# Swapping antibody side chains against an anti-sigma factor antagonist

The target, an anti-sigma factor antagonist from Oleidesulfovibrio: MTVWQSSISDNGALILEGEIDYSVAAQVRTALHRHIESSGGAVVLDMEKVSYIDSTGLALLIELRRKLQEQSREIRISAASVRVRQLFELTQIAPIFGLRKDRAD

The starting binder, an antibody Fv: VH: QVHLQQSGAELLRPGTSVKMSCKASGYTFEKYFMGWTKQRPGHGLEWIGDIRADYDFLNYNEKFKGKATLTADKSSSTAYMQFSSLTSEDSAIYYCARFQFSLLGERQTEYWGQGTSVTVSS VL: DIILTQDELSNPVTSGESVSISCRSSKSLEYSELVTQLNWFLQRPGQSPQLLIYLASNRASGVSDRFSGSGSGTDFTLEISRVKAEDVGVYYCQQSNIDQRTFGGGTKLEIK

Predicted structure:
Amino acid sequence: MTVWQSSISDNGALILEGEIDYSVAAQVRTALHRHIESSGGAVVLDMEKVSYIDSTGLALLIELRRKLQEQSREIRISAASVRVRQLFELTQIAPIFGLRKDRAD
Amino acid sequence: QVHLQQSGAELLRPGTSVKMSCKASGYTFEKYFMGWTKQRPGHGLEWIGDIRADYDFLNYNEKFKGKATLTADKSSSTAYMQFSSLTSEDSAIYYCARFQFSLLGERQTEYWGQGTSVTVSS
Amino acid sequence: DIILTQDELSNPVTSGESVSISCRSSKSLEYSELVTQLNWFLQRPGQSPQLLIYLASNRASGVSDRFSGSGSGTDFTLEISRVKAEDVGVYYCQQSNIDQRTFGGGTKLEIK
Repeated sequence: MTVWQSSISDNGALILEGEIDYSVAAQVRTALHRHIESSGGAVVLDMEKVSYIDSTGLALLIELRRKLQEQSREIRISAASVRVRQLFELTQIAPIFGLRKDRAD
Repeated sequence: QVHLQQSGAELLRPGTSVKMSCKASGYTFEKYFMGWTKQRPGHGLEWIGDIRADYDFLNYNEKFKGKATLTADKSSSTAYMQFSSLTSEDSAIYYCARFQFSLLGERQTEYWGQGTSVTVSS
Repeated sequence: DIILTQDELSNPVTSGESVSISCRSSKSLEYSELVTQLNWFLQRPGQSPQLLIYLASNRASGVSDRFSGSGSGTDFTLEISRVKAEDVGVYYCQQSNIDQRTFGGGTKLEIK
């Protein structure tokens, strides 16, 4: 299980790292929900070190967003790898996570 | 307005290859997925793979890796599929379809070509 | 891999009746429920497939309200009310996401 991990940044962002796919979906779901239960206000995800994410991983992020919307809370992704950005563009979800196309670098 | 025009029917011998085309019009070609589907009589629909030119995106059904090769030419708005080492099992109608993924519940549209009939005879 | 199984209809359907067509997934789509591209297509004789339902329950543009989709997890249903001659053809469910796309085997609708 070399696959993924999470941590909290000094600014309170949830940092996700590694590969997020079907095989770890339950673990990721638990971590995401634990984070929103222990925090308030807007949720910020840092996905700069996420090297891979599949459709199951995307679904977990959409689920998280829906749950936060029910609480009148916002979510955004503060950073993402080139591959993750491209996947979000290909699936047309980048805008709802505040992820901008063609940032410098 | 969106239109997909596929190349004409092919009659081929076993062991040869074929390259069929799907010419798109009425939209910005590279901004949408083009998917390919096989339909044998009595076997329903079977996904082959998807291509999207703006990200050099390619994804194949594992069953067709090494068998099918998808390419796209932005300048002519044409997607291509090549099948190698033809057998009678490759006799089918092949469709291209333009589609998009929508994960937010946006209204879906999907446009299909008319199909290319391939017959592989002994 | 995800395998979609569709049952055959036992008998031709009487015009004006309602019919249900089932689609079962080999894996639960629970984690992808909000992003499930469980689609339904109709292929009329001699024609290309036509999208009827997307995201399990949303009708595509121009599709009659006699068609409705439902289901979640592993079990999905297409309902057709007041079946007409124009509904004859083969109905396919399809799971579609960025990683793979899978069709069910199809369910033929005939009218007696």

The site is mostly helical. One stretch runs from Ser55 past Ala59 and Ile62 to the charged Glu63 and Arg66, and faces the light chain (LC). Another, from Gln86 to Ile96, presents the nonpolar Leu90 and Ile93 to the heavy chain (HC).

Every structure and binding effect here is computed, with no experimental measurement behind it. Binder residues carry HC or LC, target residues have no prefix, and numbering is sequential along each chain. Each step is compared with the reference, the best design so far.

## Step 1: LC Asp99→His

LC Asp99→His ranks far lower than the starting design. In CDR-L3, the aspartate hydrogen-bonds to Ser55, including its backbone, despite lying near the similarly charged Asp54. Histidine removes that clash of charges, yet the complex can no longer be placed reliably. A compact hydrogen-bond acceptor probably matters more here than the repulsion does.

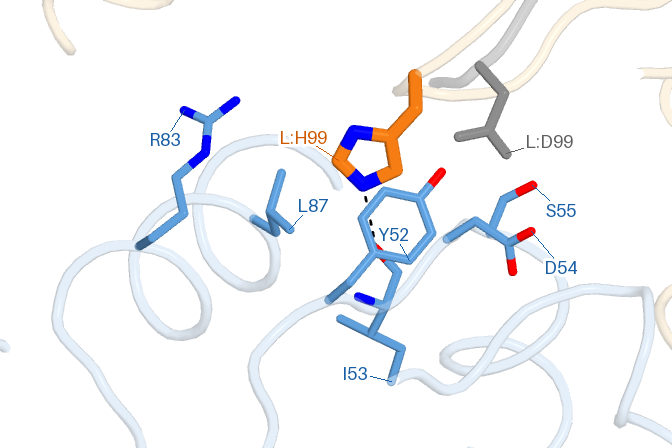
LC Asp99→His near Asp54 and Ser55, with the old side chain gray, the new one orange and target residues blue. The close-ups each come from a single predicted structure, whose polar contacts are dashed; the text goes by what most predictions agree on, which may be fewer bonds.

## Step 2: HC Tyr55→Pro, HC Gly105→Ala, LC Leu34→Asp

Together, these swaps leave the ranking about level, and none is kept. LC Asp34 trades leucine's contact with Ile62 for a salt bridge to Arg66, though it sits near the negative Glu63. In CDR-H2, proline retains only Glu89 of the tyrosine's partners, losing Gln86 and Leu90. HC position 105 stays clear of the target. Gains and losses may cancel.

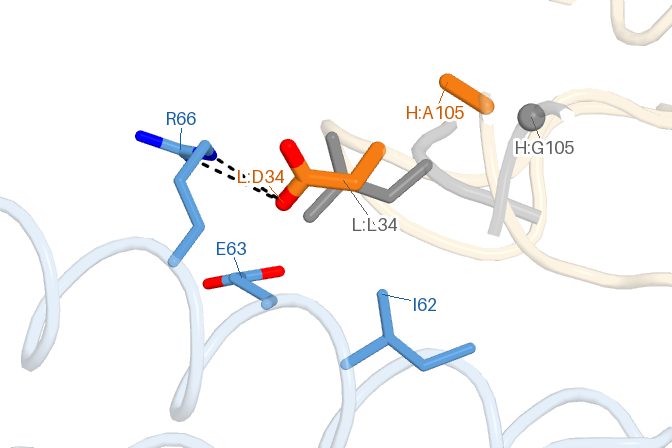
LC Leu34→Asp and HC Gly105→Ala, shown with Ile62, Glu63 and Arg66.

## Step 3: HC Lys31→Tyr, HC Leu103→Ile, LC Ile98→Leu

This trio is a poorer predicted binder. Replacing HC Lys31 removes a positive charge near Lys101, but HC Ile103 loses Ile93 and LC Leu98 loses Leu87. The pose shifts, and the backbone of HC Phe101 gives up its hydrogen bond to Gln92. Leucine and isoleucine branch at different atoms, so shape may be responsible, though no swap is tested alone.

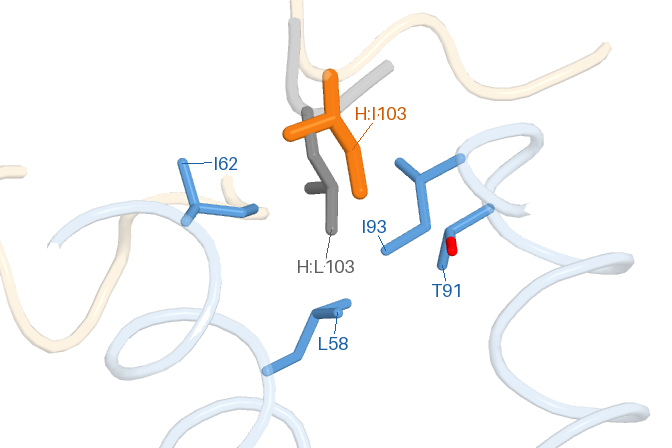
HC Leu103→Ile among Leu58, Ile62, Thr91 and Ile93.

## Step 4: LC Tyr31→Val

LC Tyr31→Val has essentially no predicted effect and is not adopted. The CDR-L1 tyrosine reaches out to Ala25 and Arg29, while the shorter valine touches Glu63 instead. Elsewhere, HC Tyr55 gains a hydrogen bond to Glu89. The ring's outlying contacts appear dispensable.

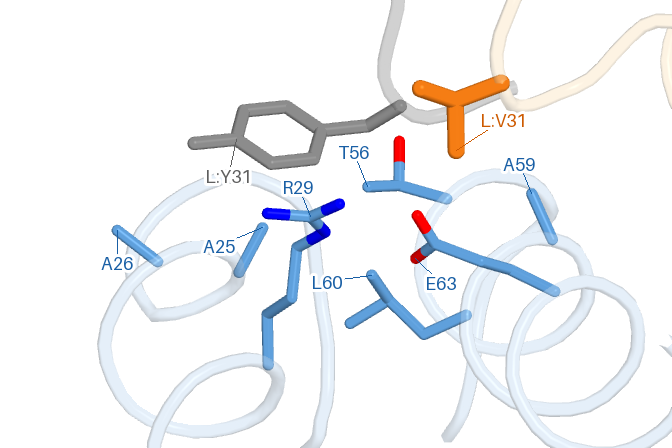
LC Tyr31→Val, with nearby Ala25, Arg29 and Glu63.

## Step 5: LC Tyr31→His

With LC Tyr31→His, the design ranks lower. Histidine also leaves Ala25 and Arg29, and only grazes Ser55 and Ala59. Its neighbors adjust, with LC Leu34 losing Ile62 and picking up Ala59. Since valine tolerates losing the same tyrosine contacts, the cost more likely comes from histidine's poor fit or the rearranged loop.

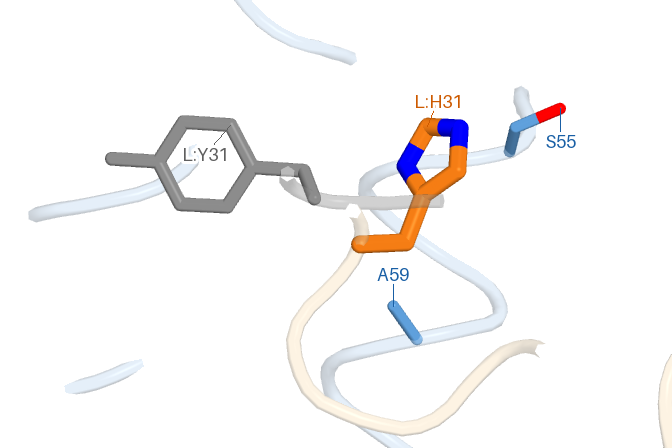
LC Tyr31→His beside Ser55 and Ala59, with the old binder superimposed on the new pose.

## Step 6: HC Phe33→Trp, HC Ser102→Arg, HC Leu103→Arg

The predicted effect of these swaps is strongly negative. In the reference, HC Phe33 rests against Leu90, HC Leu103 meets Thr91 and Ile93, and HC Ser102 has no lasting contact. The variant yields no trustworthy arrangement to inspect. Extra bulk at Leu90, or a charge on a largely nonpolar patch, could each be to blame.

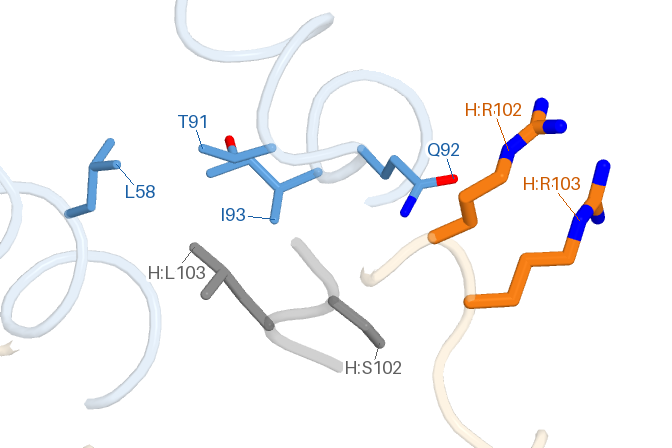
HC Leu103→Arg and HC Ser102→Arg overlaid on the earlier pose, near Thr91, Gln92 and Ile93.

## Step 7: HC Phe57→Tyr, LC Ser32→Thr, LC Asp99→Gly

This combination is predicted to bind much more weakly, and its position on the target is uncertain. HC Phe57 normally lies against Leu90, while LC Ser32 just brushes Ala59. Glycine removes the side chain with which LC Asp99 holds Ser55. Step 1 makes that the leading suspect, without clearing the other two.

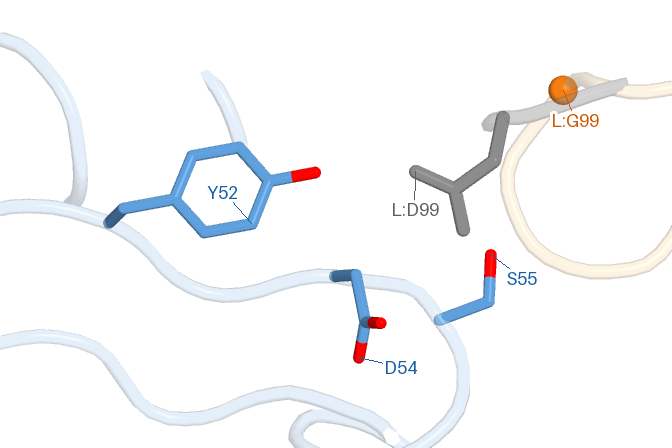
LC Asp99→Gly overlaid on the earlier pose, beside Tyr52, Asp54 and Ser55.

## Step 8: HC Phe57→Ile, HC Ser102→His, LC Leu34→His

These three rank far below the reference. They remove an aromatic ring from Leu90, enlarge a CDR-H3 residue with no stable partner, and put a polar ring where leucine meets Ile62, Glu63 and Arg66. No dependable binding mode emerges, so contacts cannot single out a cause.

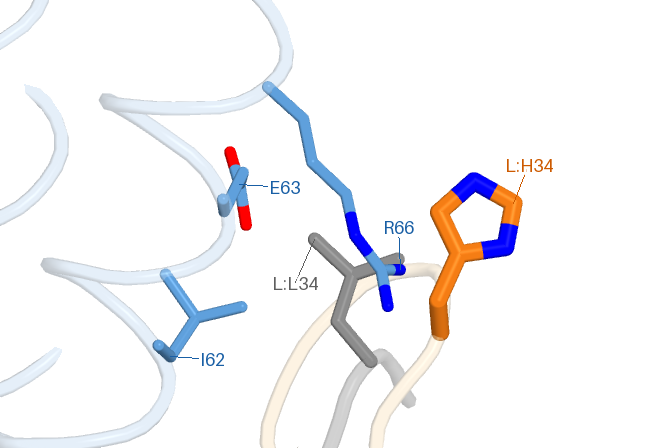
LC Leu34→His, shown with Ile62, Glu63 and Arg66.

## Step 9: LC Tyr31→Arg, LC Leu34→Asp, LC Gln37→Leu

This set of CDR-L1 swaps is a better predicted binder and becomes the reference. LC Arg31 lies against Thr56 instead of Ala25 and Arg29. LC Asp34 forms a salt bridge with Arg66, and LC Leu37 lightly touches Ser55, where glutamine had no regular contact.

LC Ser32 now hydrogen-bonds to the Ala59 backbone, and HC Leu103 and HC Leu104 both reach Ile62, although LC Ile98 loses Thr91. Pairing charges while CDR-H3 covers the nonpolar surface seems a good arrangement. Still, the same salt bridge comes with no net gain in step 2, so it cannot take sole credit.

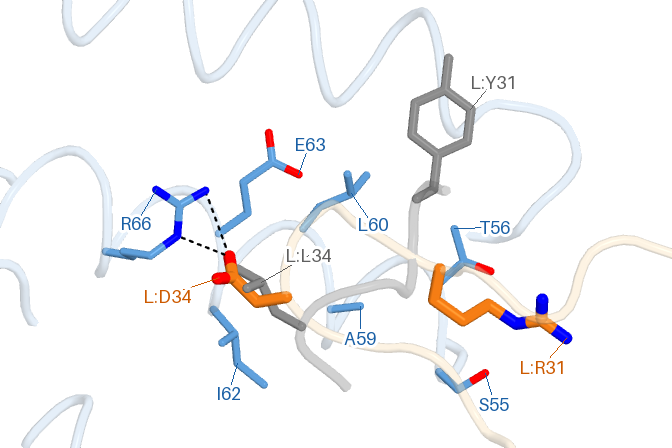
LC Tyr31→Arg and LC Leu34→Asp, with Ser55, Thr56, Glu63 and Arg66.

## Step 10: HC Arg52→Lys, LC Arg31→Phe, LC Ser32→Asn

Predicted binding becomes far weaker with these swaps, and no clear pose remains. HC Arg52 normally contacts Leu90, LC Arg31 contacts Thr56, and LC Ser32 bonds to the Ala59 backbone. Asparagine may be too large for that close approach, but the other replacements could matter as much.

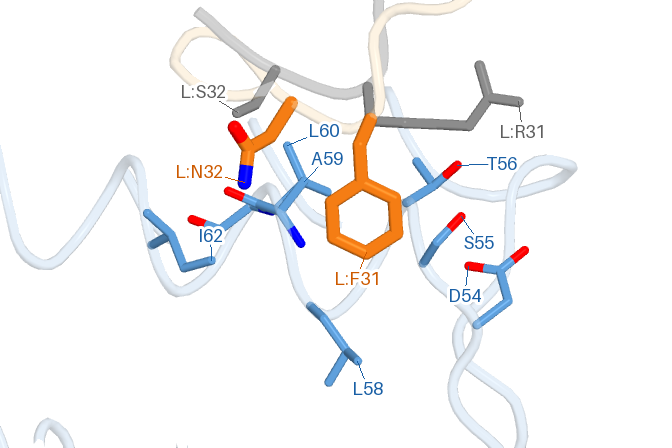
LC Arg31→Phe and LC Ser32→Asn overlaid on the earlier pose, near Ser55, Thr56 and Ala59.

## Step 11: HC Phe33→Asn, HC Leu104→Tyr, LC Asp34→Ser

Here the design ranks much lower, with its placement unresolved. Asparagine offers Leu90 a small polar partner in place of a ring, tyrosine may crowd Ile62, Ile93 and Ile96, and serine cannot form the Arg66 salt bridge. Any of these is a plausible cost.

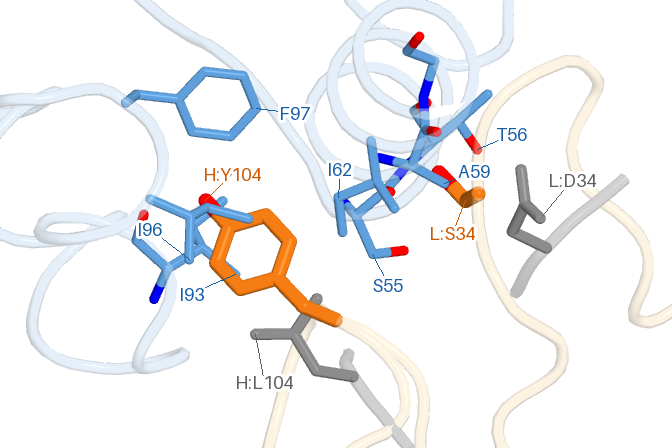
HC Leu104→Tyr and LC Asp34→Ser overlaid on the earlier pose, with Ile62, Ile93 and Ile96.

## Step 12: HC Ser102→Gln

HC Ser102→Gln ranks about the same, so the step 9 design stays. Serine skims Thr91 and Gln92, and glutamine skims only Thr91. The hydrogen bond from HC Phe101 to Gln92 disappears, as does the contact between HC Leu104 and Ile93, without evident cost. This position seems to have room for a longer neutral side chain.

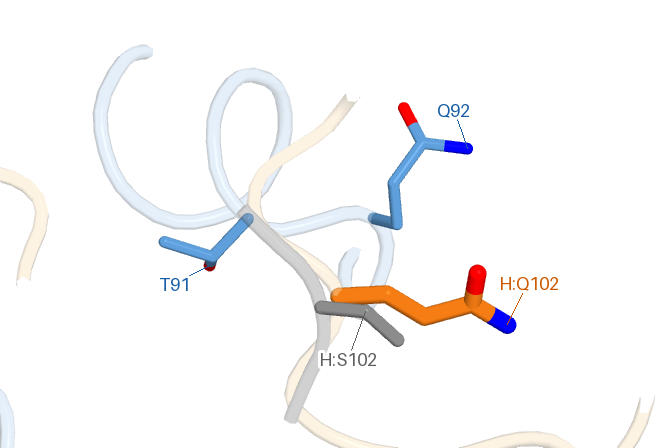
HC Ser102→Gln next to Thr91 and Gln92.

## Step 13: LC Asn97→Asp

LC Asn97→Asp is predicted to bind more tightly and becomes the reference. Both side chains hydrogen-bond to Ser55 and have nearly the same shape, but a charged carboxylate is generally a stronger acceptor than an amide, which may explain the gain. LC Arg31 also reaches Ser55 and HC Phe101 meets Thr91, while LC Val35 loses Ile62 and LC Ile98 loses Leu90.

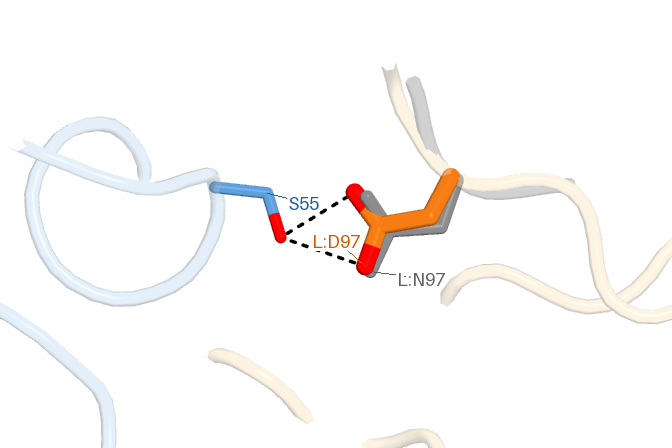
LC Asn97→Asp beside Ser55.

## Step 14: HC Tyr55→His

The ranking hardly moves with HC Tyr55→His, and tyrosine stays. Histidine preserves the contacts with Gln86 and Leu90 and the hydrogen bond to Glu89, and its backbone adds a bond to Gln86. Either polar ring apparently suits this partly polar surface.

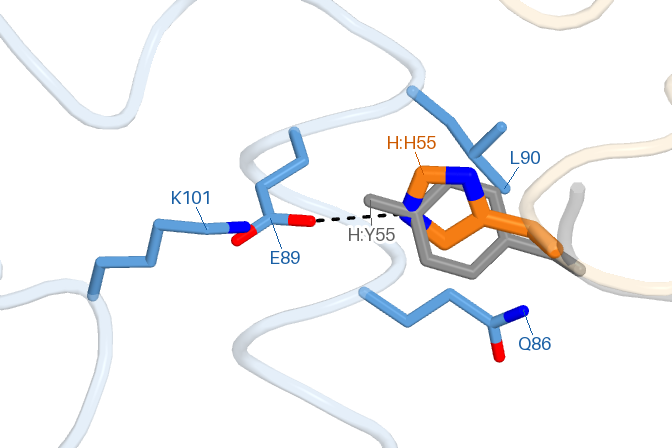
HC Tyr55→His against Gln86, Glu89 and Leu90.

## Step 15: HC Phe33→Tyr, LC Asp34→Ile, LC Asp97→His

These swaps make a far poorer predicted binder. The antibody adopts a different pose, with HC Tyr33 at Tyr22 and Ser23 instead of Leu90. LC Ile34 leaves Arg66 for Ile93, and LC His97 loses Ser55 without finding another partner. Removing two polar anchors together may dislodge the binder, though the added hydroxyl could also contribute.

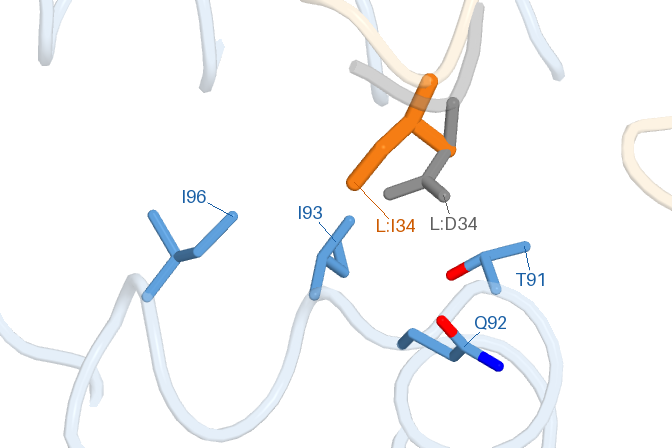
LC Asp34→Ile near Thr91, Gln92, Ile93 and Ile96, with the old binder superimposed on the new pose.

## Step 16: HC Met34→Ile, HC Leu104→Ile, HC Glu110→Asp

The predicted effect is positive, and all three swaps are kept. HC Ile104 retains Ile62 and Ile96 but loses Ile93, while neighboring HC Leu103 gains a backbone-to-backbone hydrogen bond with Thr91. LC Glu33 loses its contacts with Glu63. HC positions 34 and 110 have no persistent target contact before or after. CDR-H3 may be better seated, but the swaps' contributions cannot be separated.

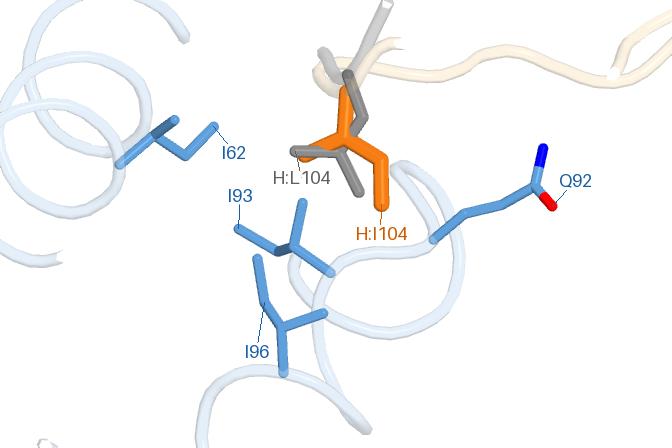
HC Leu104→Ile among Ile62, Gln92, Ile93 and Ile96.

## What this target wants from a binder

The best design comes from step 16 and ranks far higher than the start, with a confidently predicted interface. It carries LC Tyr31→Arg, Leu34→Asp, Gln37→Leu and Asn97→Asp, plus HC Met34→Ile, Leu104→Ile and Glu110→Asp.

Its sequence: VH: QVHLQQSGAELLRPGTSVKMSCKASGYTFEKYFIGWTKQRPGHGLEWIGDIRADYDFLNYNEKFKGKATLTADKSSSTAYMQFSSLTSEDSAIYYCARFQFSLIGERQTDYWGQGTSVTVSS VL: DIILTQDELSNPVTSGESVSISCRSSKSLERSEDVTLLNWFLQRPGQSPQLLIYLASNRASGVSDRFSGSGSGTDFTLEISRVKAEDVGVYYCQQSDIDQRTFGGGTKLEIK

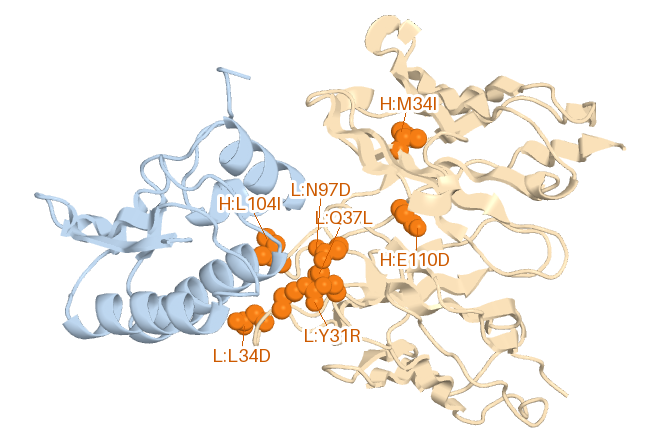
The whole final complex, with the target pale blue, the binder pale orange and side chains that differ from the start as orange spheres.

The predictions favor compact, negatively charged acceptors near Ser55. The clearest single-swap evidence supports aspartate over asparagine at LC 97, and over histidine at LC 99, although LC Asp99 is not among the final model's steady contacts. Along the same helix, the best design uses LC Arg31 at Ser55 and Thr56, a small LC Ser32 at Ala59, and the acidic LC Glu33 and LC Asp34 to pair with Arg66.

On the nonpolar surface, the predictions favor branched aliphatic side chains: HC Leu103 and HC Ile104 across Leu58, Ile62, Thr91 and Ile96, and LC Ile98 at Leu87. Leu90 is surrounded by HC Phe33, HC Arg52, HC Phe57 and a polar ring at HC 55, where tyrosine and histidine serve about equally.

The predictions argue against histidine at LC 31 or LC 99. They also suggest caution about replacing either phenylalanine at Leu90, putting charge or bulk at HC 103 and HC 104, or dropping the Arg66 salt bridge, though these warnings rest on combined swaps.